The target is a peptidoglycan-recognition protein from Endopterygota.

Target sequence: MYLKIMDPVIVSRSEWNAKPAKAVEEMTNPVPYVVIHHSYTPLACNTSEECVQAMHWMQDFHQDVRKWWDIGYHFAAGGDGRIYEGRGWSRVGAHAPHYNNISIGICVIGDWTSNLPPETQLGEVKKFIAMGVREGKIMEDYKLAGQEGTDCPGDALYNEIKTWPHYYTTPDYTVYRRLAEPSSTVPPYESNKLKKRHLDAEG

Starting minibinder: MKDFLSEEDFQSLERFLDKYGIDIESIIEFLQRNGMSASELASMSDKDLLNEYLFVLMQQQQFDDDDDEEQEEEQQQ

In silico complex, binder last:
């Protein structure tokens, strides 16, 4: 059957030399949600070497700077046409509030605010999801989501996934973080940096 | 003031940036791409630039630190 050649190439944690997770919480498959992300940084990778470096960058940032157990995504799609294993199928993620233990989070490596990923990269994501459904990792009636009202997965990619089967608008308390909300009362982080300065100038 | 990151958090960020060869000019370019003007950036200390860099990265990926904080408490030794 030609379908085995059509399945995505999966690059395991050992193949890209992932660091071990600092801890693991297991989650049950199949999951009811798939959440699409972009990395924003790192930018798109075009070779396997660049995509491996992007995986290391994200794991190091999440483990060493954010103090998380591991890279937050379950899987990532590289512009080299390969799917990279993050936390994998059966570990709770750190990628989407309220969904980390009931979803597979897939990062499309790159900044997709203004441009779509290459069709090959998007095609591999679609094939990967279909494989996950076929293998009992993702429910047949799964819901596909991005995080409305954030920079994730980028406006261009978000508009693209709205056209995909199973698209679902998540309930989203983070929506107004991307709106010009003038009155966030969490000033200690200088979270008021760009938006506060803008709002103050208008007053 | 604006420093909600502990000294350990700044050291961790600095080690990360050093490992990946991310210098102050790269951070300034990143912040300009994210809407800060040249005059704003010129007035910022290196520590302010690092703090803003981290903040923007956290916003762009939209991760909830609260979910992972419970997991980190198990590392108390």
């Amino acid at each position: 059957m030609y379908l085995k050649i059509m399945d995505p190439v999966i690059v395991s944690r050992s193949e890209w030399n992932a660091k071990p997770a600092k801890a693991v919480e297991e989650m049950t498959n199949p999951v009811p949600y798939v959440v699409i992300h972009h990395s924003y940084t790192p930018l798109a990778c075009n070779t396997s070497e660049e995509c491996v470096q992007a995986m290391h960058w994200m794991q190091d940032f999440h483990q060493d700077v954010r103090k998380w157990w591991d890279i937050g995504y379950h899987f990532a799609a590289g512009g080299d046409g390969r799917i990279y294993e993050g936390r994998g199928w059966s570990r709770v993620g750190a990628h989407a509030p309220h969904y980390n233990n009931i979803s597979i989070g897939i990062c499309v490596i790159g900044d997709w605010t203004s441009n779509l990923p290459p069709e090959t990269q998007l095609g591999e994501v679609k094939k990967f999801i279909a494989m996950g459904v076929r293998e009992g990792k993702i429910m047949e009636d799964y819901k596909l989501a991005g995080q409305e009202g954030t920079d994730c997965p980028g406006d261009a990619l978000y508009n693209e996934i709205k056209t995909w089967p199973h698209y679902y608008t998540t309930p989203d308390y983070t929506v107004y973080r991307r709106l010009a909300e003038p009155s966030s009362t969490v000033p200690p982080y200088e979270s008021n940096k760009l938006k506060k300065r803008h709002l103050d100038a208008e007053g | 003031m604006k420093d909600f990151l502990s000294e350990e958090d700044f050291q961790s960020l600095e080690r990360f940036l050093d490992k990946y060869g991310i210098d102050i000019e790269s951070i300034i370019e990143f912040l300009q791409r994210n809407g800060m003007s040249a005059s704003e950036l010129a007035s910022m200390s290196d520590k302010d630039l690092l703090n803003e860099y981290l903040f923007v990265l956290m916003q762009q990926q939209q991760f909830d630190d609260d979910d992972d904080e419970e997991q980190e408490e198990e590392q108390q030794q």

All structures and binding changes described here are computational predictions, unconfirmed by measurement.

## Round 1: Tyr20Lys and Glu74Ser

Against the parent, here the starting design, the Tyr20Lys/Glu74Ser variant loses on predicted affinity. Binder Tyr20 packs against target Trp57 and Asp60 and hydrogen-bonds to Asp60 and the backbone of His56 and Trp57. Lysine keeps the packing and forms a salt bridge with Asp60, but gives up those hydrogen bonds, probably a poor exchange. Binder position 74 makes no lasting contact either way.

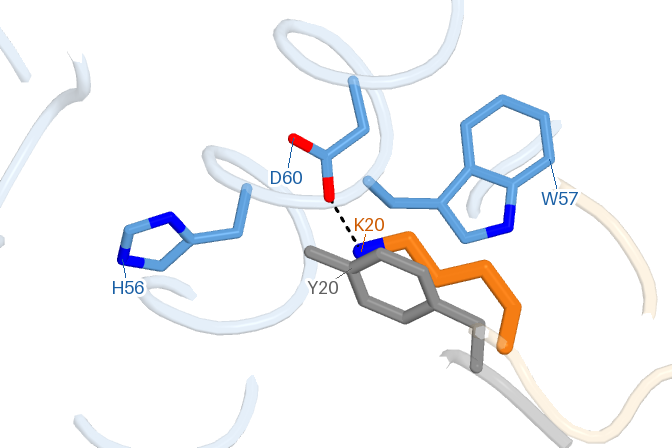
Tyr20Lys beside target His56, Trp57 and Asp60, with the old side chain gray, the new one orange and target residues blue. Throughout, dashed lines are the polar contacts of just the one model drawn; the discussion ignores those that don't recur across predictions.

## Round 2: Ser12Leu and Phe16Tyr

Following Ser12Leu and Phe16Tyr, the complex is predicted to be far less stable, and no reliable binding mode emerges. In the parent, Ser12 hydrogen-bonds to target Lys67, while Phe16 lies against target Trp57, Asp60, Phe61 and Val65. Leucine cannot make that bond, and tyrosine brings a hydroxyl into a largely hydrophobic patch. Either could be responsible.

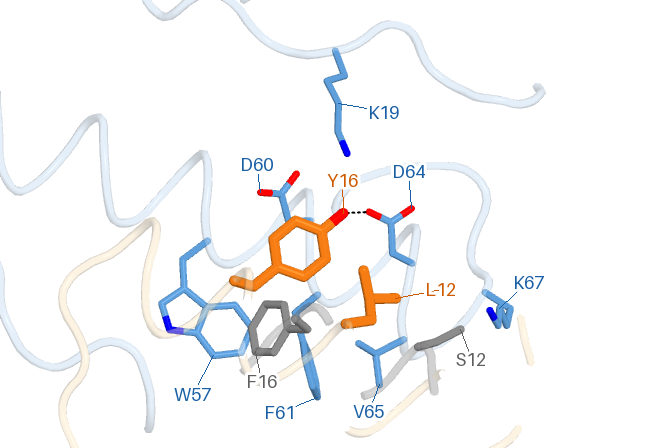
Ser12Leu and Phe16Tyr, with target Trp57, Asp60, Phe61, Val65 and Lys67.

## Round 3: Glu52Ile and Phe63Lys

Glu52Ile with Phe63Lys gives a predicted regression from the parent. Binder Phe63, in the loop after helix 4, rests on target Trp68, Ala94 and His95, whereas lysine reaches only Pro97. Losing the aromatic packing may be the cost, since binder position 52 has no steady contact. The binder shifts, and its Asp9 pairs with target Lys67, apparently without making up the difference.

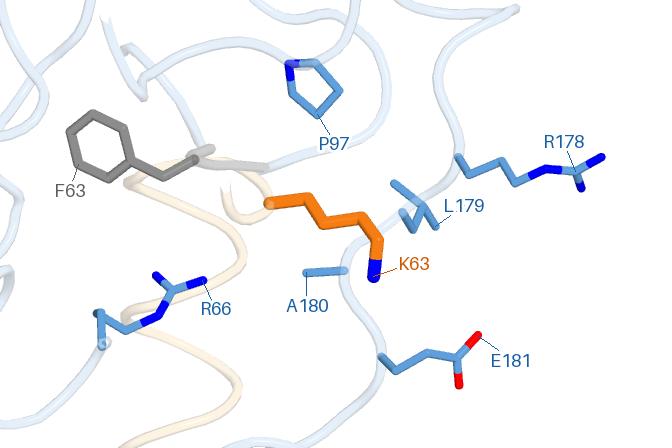
Phe63Lys near target Arg66 and Pro97, with the old binder laid onto the new pose.

## Round 4: Glu40Leu and Asp65Glu

The Glu40Leu/Asp65Glu variant ties with the parent on predicted affinity. Neither binder position holds onto the target, before or after. As the binder moves, its Asp64 leaves target Pro97, and its Asp68 picks up target Trp69 and a salt bridge with Arg87. The rearrangement brings no net benefit, and the parent stays.

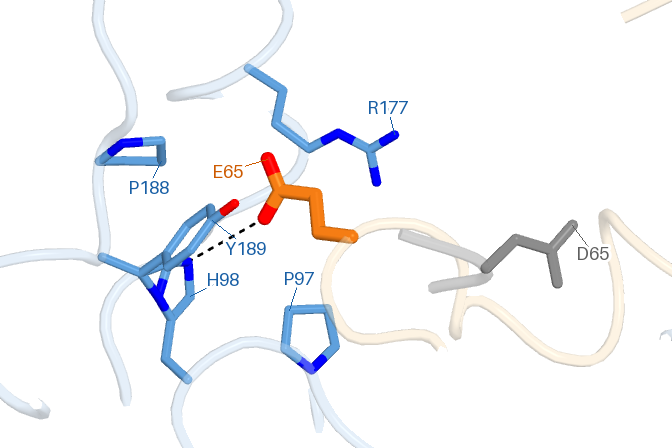
Asp65Glu near target Pro97, His98 and Arg177, with the old binder laid onto the new pose.

## Round 5: Asn34Ile and Asp64Glu

With Asn34Ile and Asp64Glu, the modelled complex is less stable. Binder Asn34, on helix 2, hydrogen-bonds to target Tyr40, which isoleucine only grazes. Binder Glu64 also lacks the aspartate's contact with target Pro97. That contact disappeared harmlessly in round 4, so the missing hydrogen bond is the likelier cause.

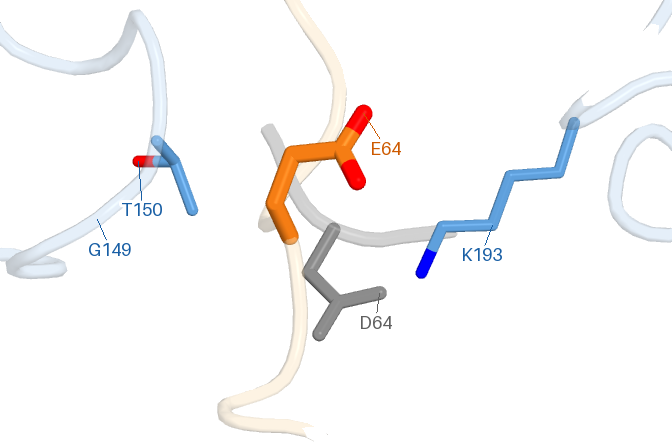
Asp64Glu near target Gly149, Thr150 and Lys193, with the old binder laid onto the new pose.

## Round 6: Ser12Asp and Gln59Arg

Ser12Asp with Gln59Arg is a predicted improvement on the parent. On helix 1, Asp12 replaces serine's hydrogen bond to target Lys67 with packing and a salt bridge. On helix 4, where Gln59 had no steady partner, arginine packs and pairs with target Asp151. Each answers a target charge with its opposite, though their shares of the gain cannot be separated.

In the adjusted pose, binder Gln60 gains a backbone hydrogen bond to target His38, while binder Leu57 and Gln61 lose target Trp57 and His62, respectively. This variant becomes the parent.

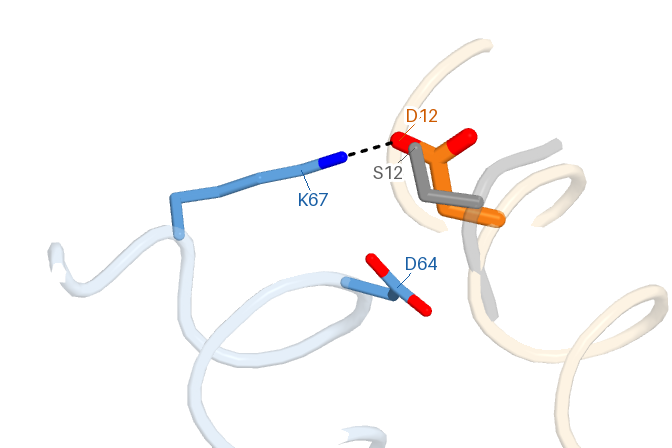
Ser12Asp beside target Asp64 and Lys67.

## Round 7: Phe16Lys and Gln61Ser

Against the new parent, the Phe16Lys/Gln61Ser variant loses heavily on predicted affinity and cannot be placed with confidence. Lysine puts a charge where the binder's ring covered target Trp57, Phe61 and Val65. Serine is probably too short to reproduce binder Gln61's hydrogen bonds to the backbone of target Ser39 and Thr41. Both may matter, although Phe16 was also replaced in the round 2 collapse.

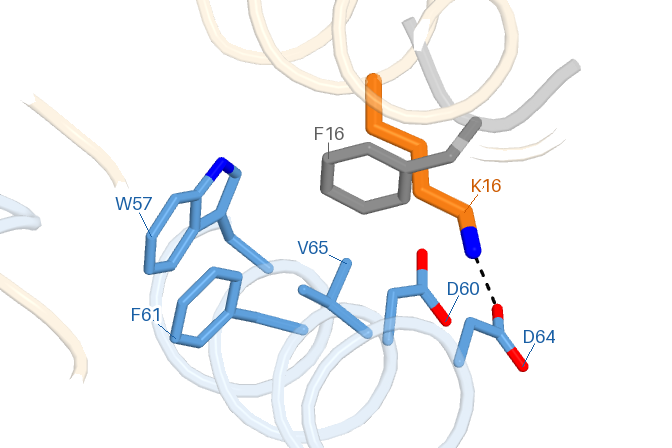
Phe16Lys among target Trp57, Asp60, Phe61, Asp64 and Val65.

## Round 8: Phe30Val and Asn34Gly

Following Phe30Val and Asn34Gly, the complex is predicted to be more stable. Binder Phe30 packed on target Tyr40, and valine merely brushes Tyr40 and Thr41. Gly34 still hydrogen-bonds to Tyr40, now through backbone. Meanwhile binder Arg33 comes to lie against Tyr40 and bond to its backbone, suggesting that the smaller side chains let helix 2 seat better.

Binder Ile22 also gains target Trp57. Binder Phe63 leaves target Trp68 and His95, so those contacts seem dispensable in this pose. Both mutations carry forward into the new parent.

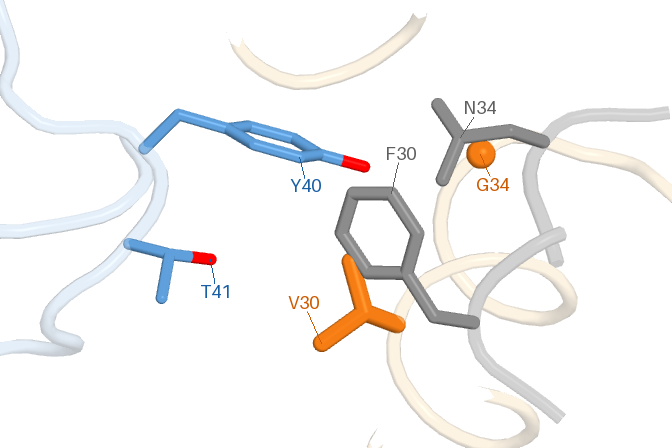
Phe30Val and Asn34Gly beside target Tyr40 and Thr41.

## Round 9: Ile22Met and Arg33Pro

For Ile22Met with Arg33Pro, the prediction is a regression. Binder Met22 packs on target Trp57 as isoleucine did. Binder Arg33, however, packs on target Tyr40, Leu43 and Asp111, hydrogen-bonds to Thr41 and the Tyr40 backbone, and forms a salt bridge with Asp111. Proline keeps none of this and may distort the helix. Binder Gly34 also loses its bond to Tyr40.

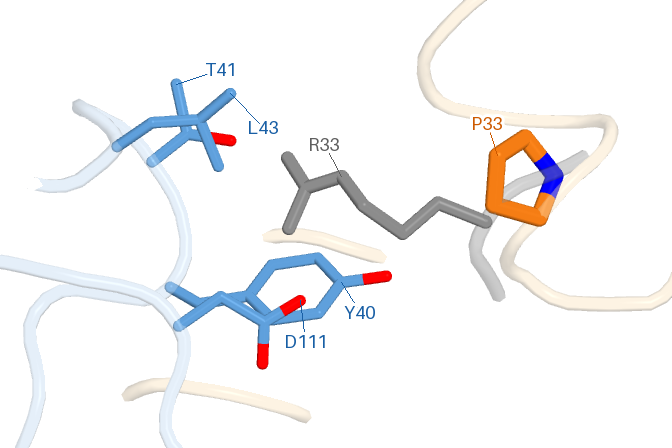
Arg33Pro with target Tyr40, Thr41, Leu43 and Asp111.

## Round 10: Arg33Ser and Phe55Trp

The Arg33Ser/Phe55Trp variant loses to the parent on predicted affinity. Binder Ser33 hardly reaches target Tyr40, and the neighboring Gly34 hydrogen bond goes again, so proline's backbone effects are not needed to undo this site. On helix 4, replacing Phe55 with tryptophan trades target Leu199 for Pro188, a change whose own effect is unclear.

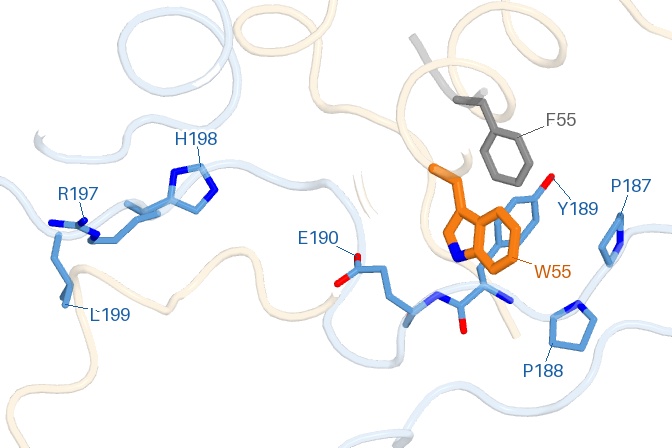
Phe55Trp near target Pro188, His198 and Leu199.

## Round 11: Arg33Gln and Gln60Met

After Arg33Gln and Gln60Met, the computed complex is less stable. Binder Met60 keeps the backbone hydrogen bond to target His38 and the packing on Tyr40 and Asp151, but lacks glutamine's additional bond to His38. Binder Gln33, though long and polar, makes only glancing contact with Tyr40, and Gly34 lets go once more. The shared pattern suggests that position 33 needs arginine's reach and charge.

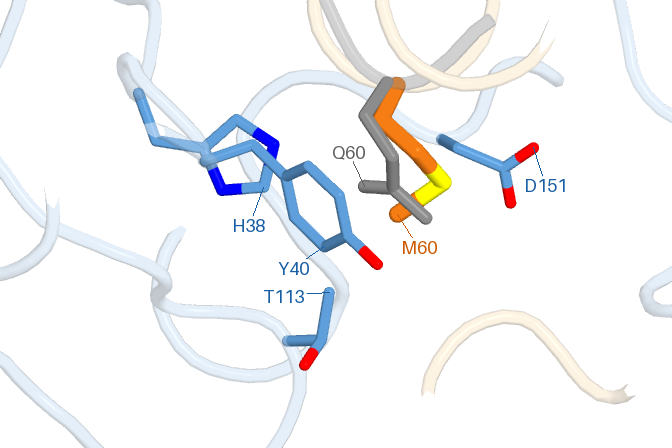
Gln60Met with target His38, Tyr40, Thr113 and Asp151.

## Round 12: Asp68Glu and Glu72Lys

Asp68Glu with Glu72Lys brings essentially no predicted change from the parent. Both helix 5 positions previously lacked steady contacts. Now binder Glu68 forms a salt bridge with target Arg66, and binder Lys72 packs on target Lys67. Binder Gln61 loses its hydrogen bond to the backbone of target Thr41, which may offset the gains. Neither mutation is kept.

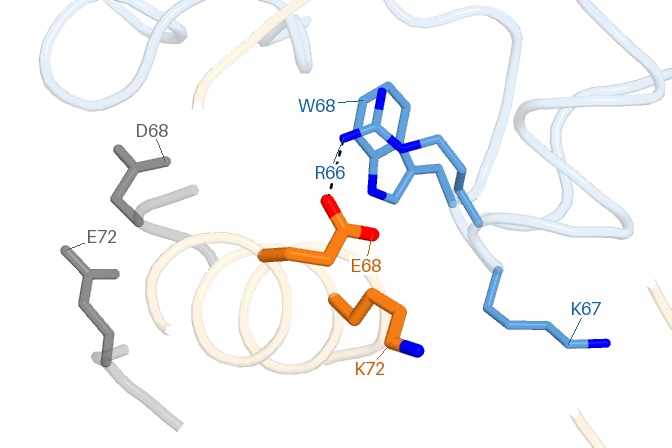
Asp68Glu and Glu72Lys near target Arg66, Lys67 and Trp68, with the old binder laid onto the new pose.

## Round 13: Asp9Tyr and Asp64Met

Against the parent, the Asp9Tyr/Asp64Met variant ties on predicted affinity. Binder Asp9 touched target Leu194, whereas tyrosine packs on Val65 and Lys67 and hydrogen-bonds to the Val65 backbone. Binder position 64 exchanges a salt bridge with target Arg66 for packing on Trp68 and Ala94. The old and new contacts appear to be worth about the same overall.

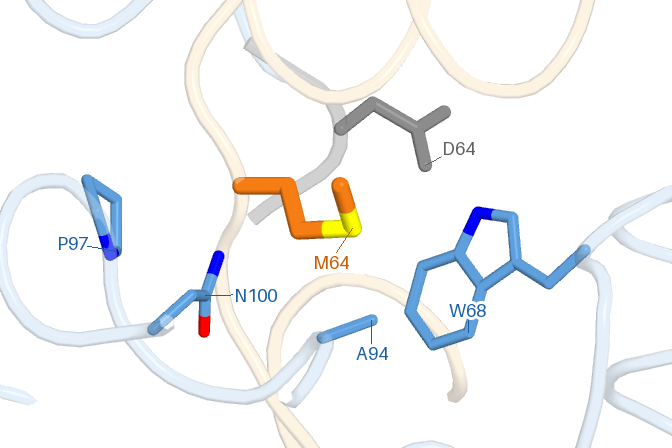
Asp64Met near target Trp68, Ala94 and Pro97, with the old binder laid onto the new pose.

## Round 14: Gln62Leu and Glu73Lys

Following Gln62Leu and Glu73Lys, the modelled complex is about equally stable. Binder Gln62 packs on target Trp68, and leucine extends this to Tyr73 and His95. Binder position 73 stays free of lasting contacts. A hydrophobic side chain should suit these rings, and the contacts do not explain why no gain follows.

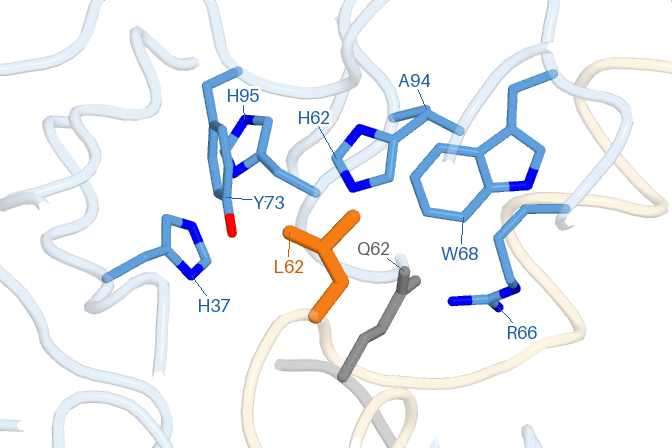
Gln62Leu with target Trp68, Tyr73, Ala94 and His95.

## Round 15: Phe16Glu and Glu52Tyr

Phe16Glu with Glu52Tyr is a large predicted regression, leaving no dependable pose. Binder Glu52 had no steady contact to lose. Glutamate at binder position 16 removes the ring from target Trp57, Phe61 and Val65 and would bring a negative charge near Asp60. Tyrosine, lysine and glutamate here have each accompanied a collapse, with different partner mutations, which points strongly to Phe16 as an anchor.

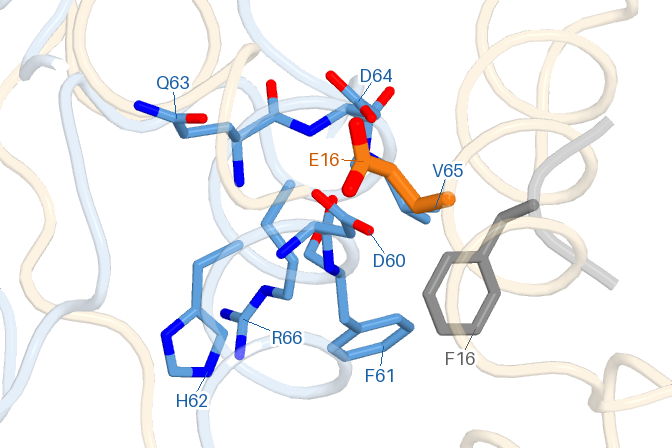
Phe16Glu near target Asp60, Phe61 and Val65, with the variant laid onto the earlier design's pose.

## Round 16: Asp9Glu and Glu73Gln

The Asp9Glu/Glu73Gln variant ties with the parent on predicted affinity. Binder Glu9 drops the contact with target Leu194, and binder position 73 again has no steady partner. A shift brings the binder's Phe55, Met58 and Arg59 onto target Tyr176, without a net gain.

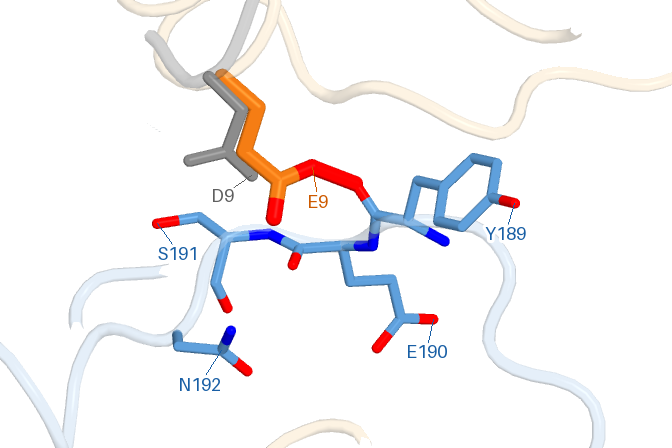
Asp9Glu near target Tyr189, Glu190, Ser191 and Asn192, with the old binder laid onto the new pose.

## What the predictions favor

The best design is the round 8 variant, carrying Ser12Asp, Phe30Val, Asn34Gly and Gln59Arg. It is predicted to bind better than the start, with a confidently modelled interface.

Final sequence: MKDFLSEEDFQDLERFLDKYGIDIESIIEVLQRGGMSASELASMSDKDLLNEYLFVLMRQQQFDDDDDEEQEEEQQQ

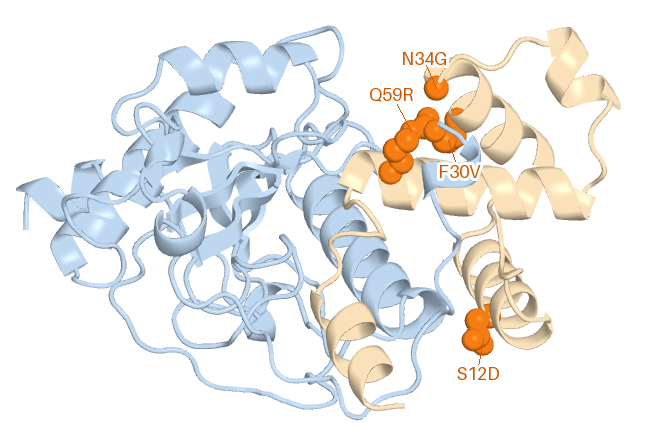
The final complex, target pale blue and binder pale orange, with side chains that differ from the start as orange spheres.

On binder helix 1, the predictions favor phenylalanine at 16 over target Trp57, Phe61 and Val65, beside a tyrosine at 20 that both packs and hydrogen-bonds. Across the interface they favor complementary charges: binder Asp12 for target Lys67, Arg59 for Asp151, and Arg33 for Asp111. At the target's Tyr40 loop, small residues at binder positions 30 and 34 appear to accommodate Arg33, while Gln60 and Gln61 hydrogen-bond along target His38 to Thr41. Because the mutations came in pairs, these individual assignments are inferences.

Binder positions 9, 62, 64, 68, 72 and 73 tolerate some substitutions, but extra contacts there bring no predicted gain. The changes to avoid are a hydroxyl or charge at binder position 16, lysine at 20, a shorter uncharged residue at 33, and a side chain at 34 that costs the hydrogen bond to target Tyr40.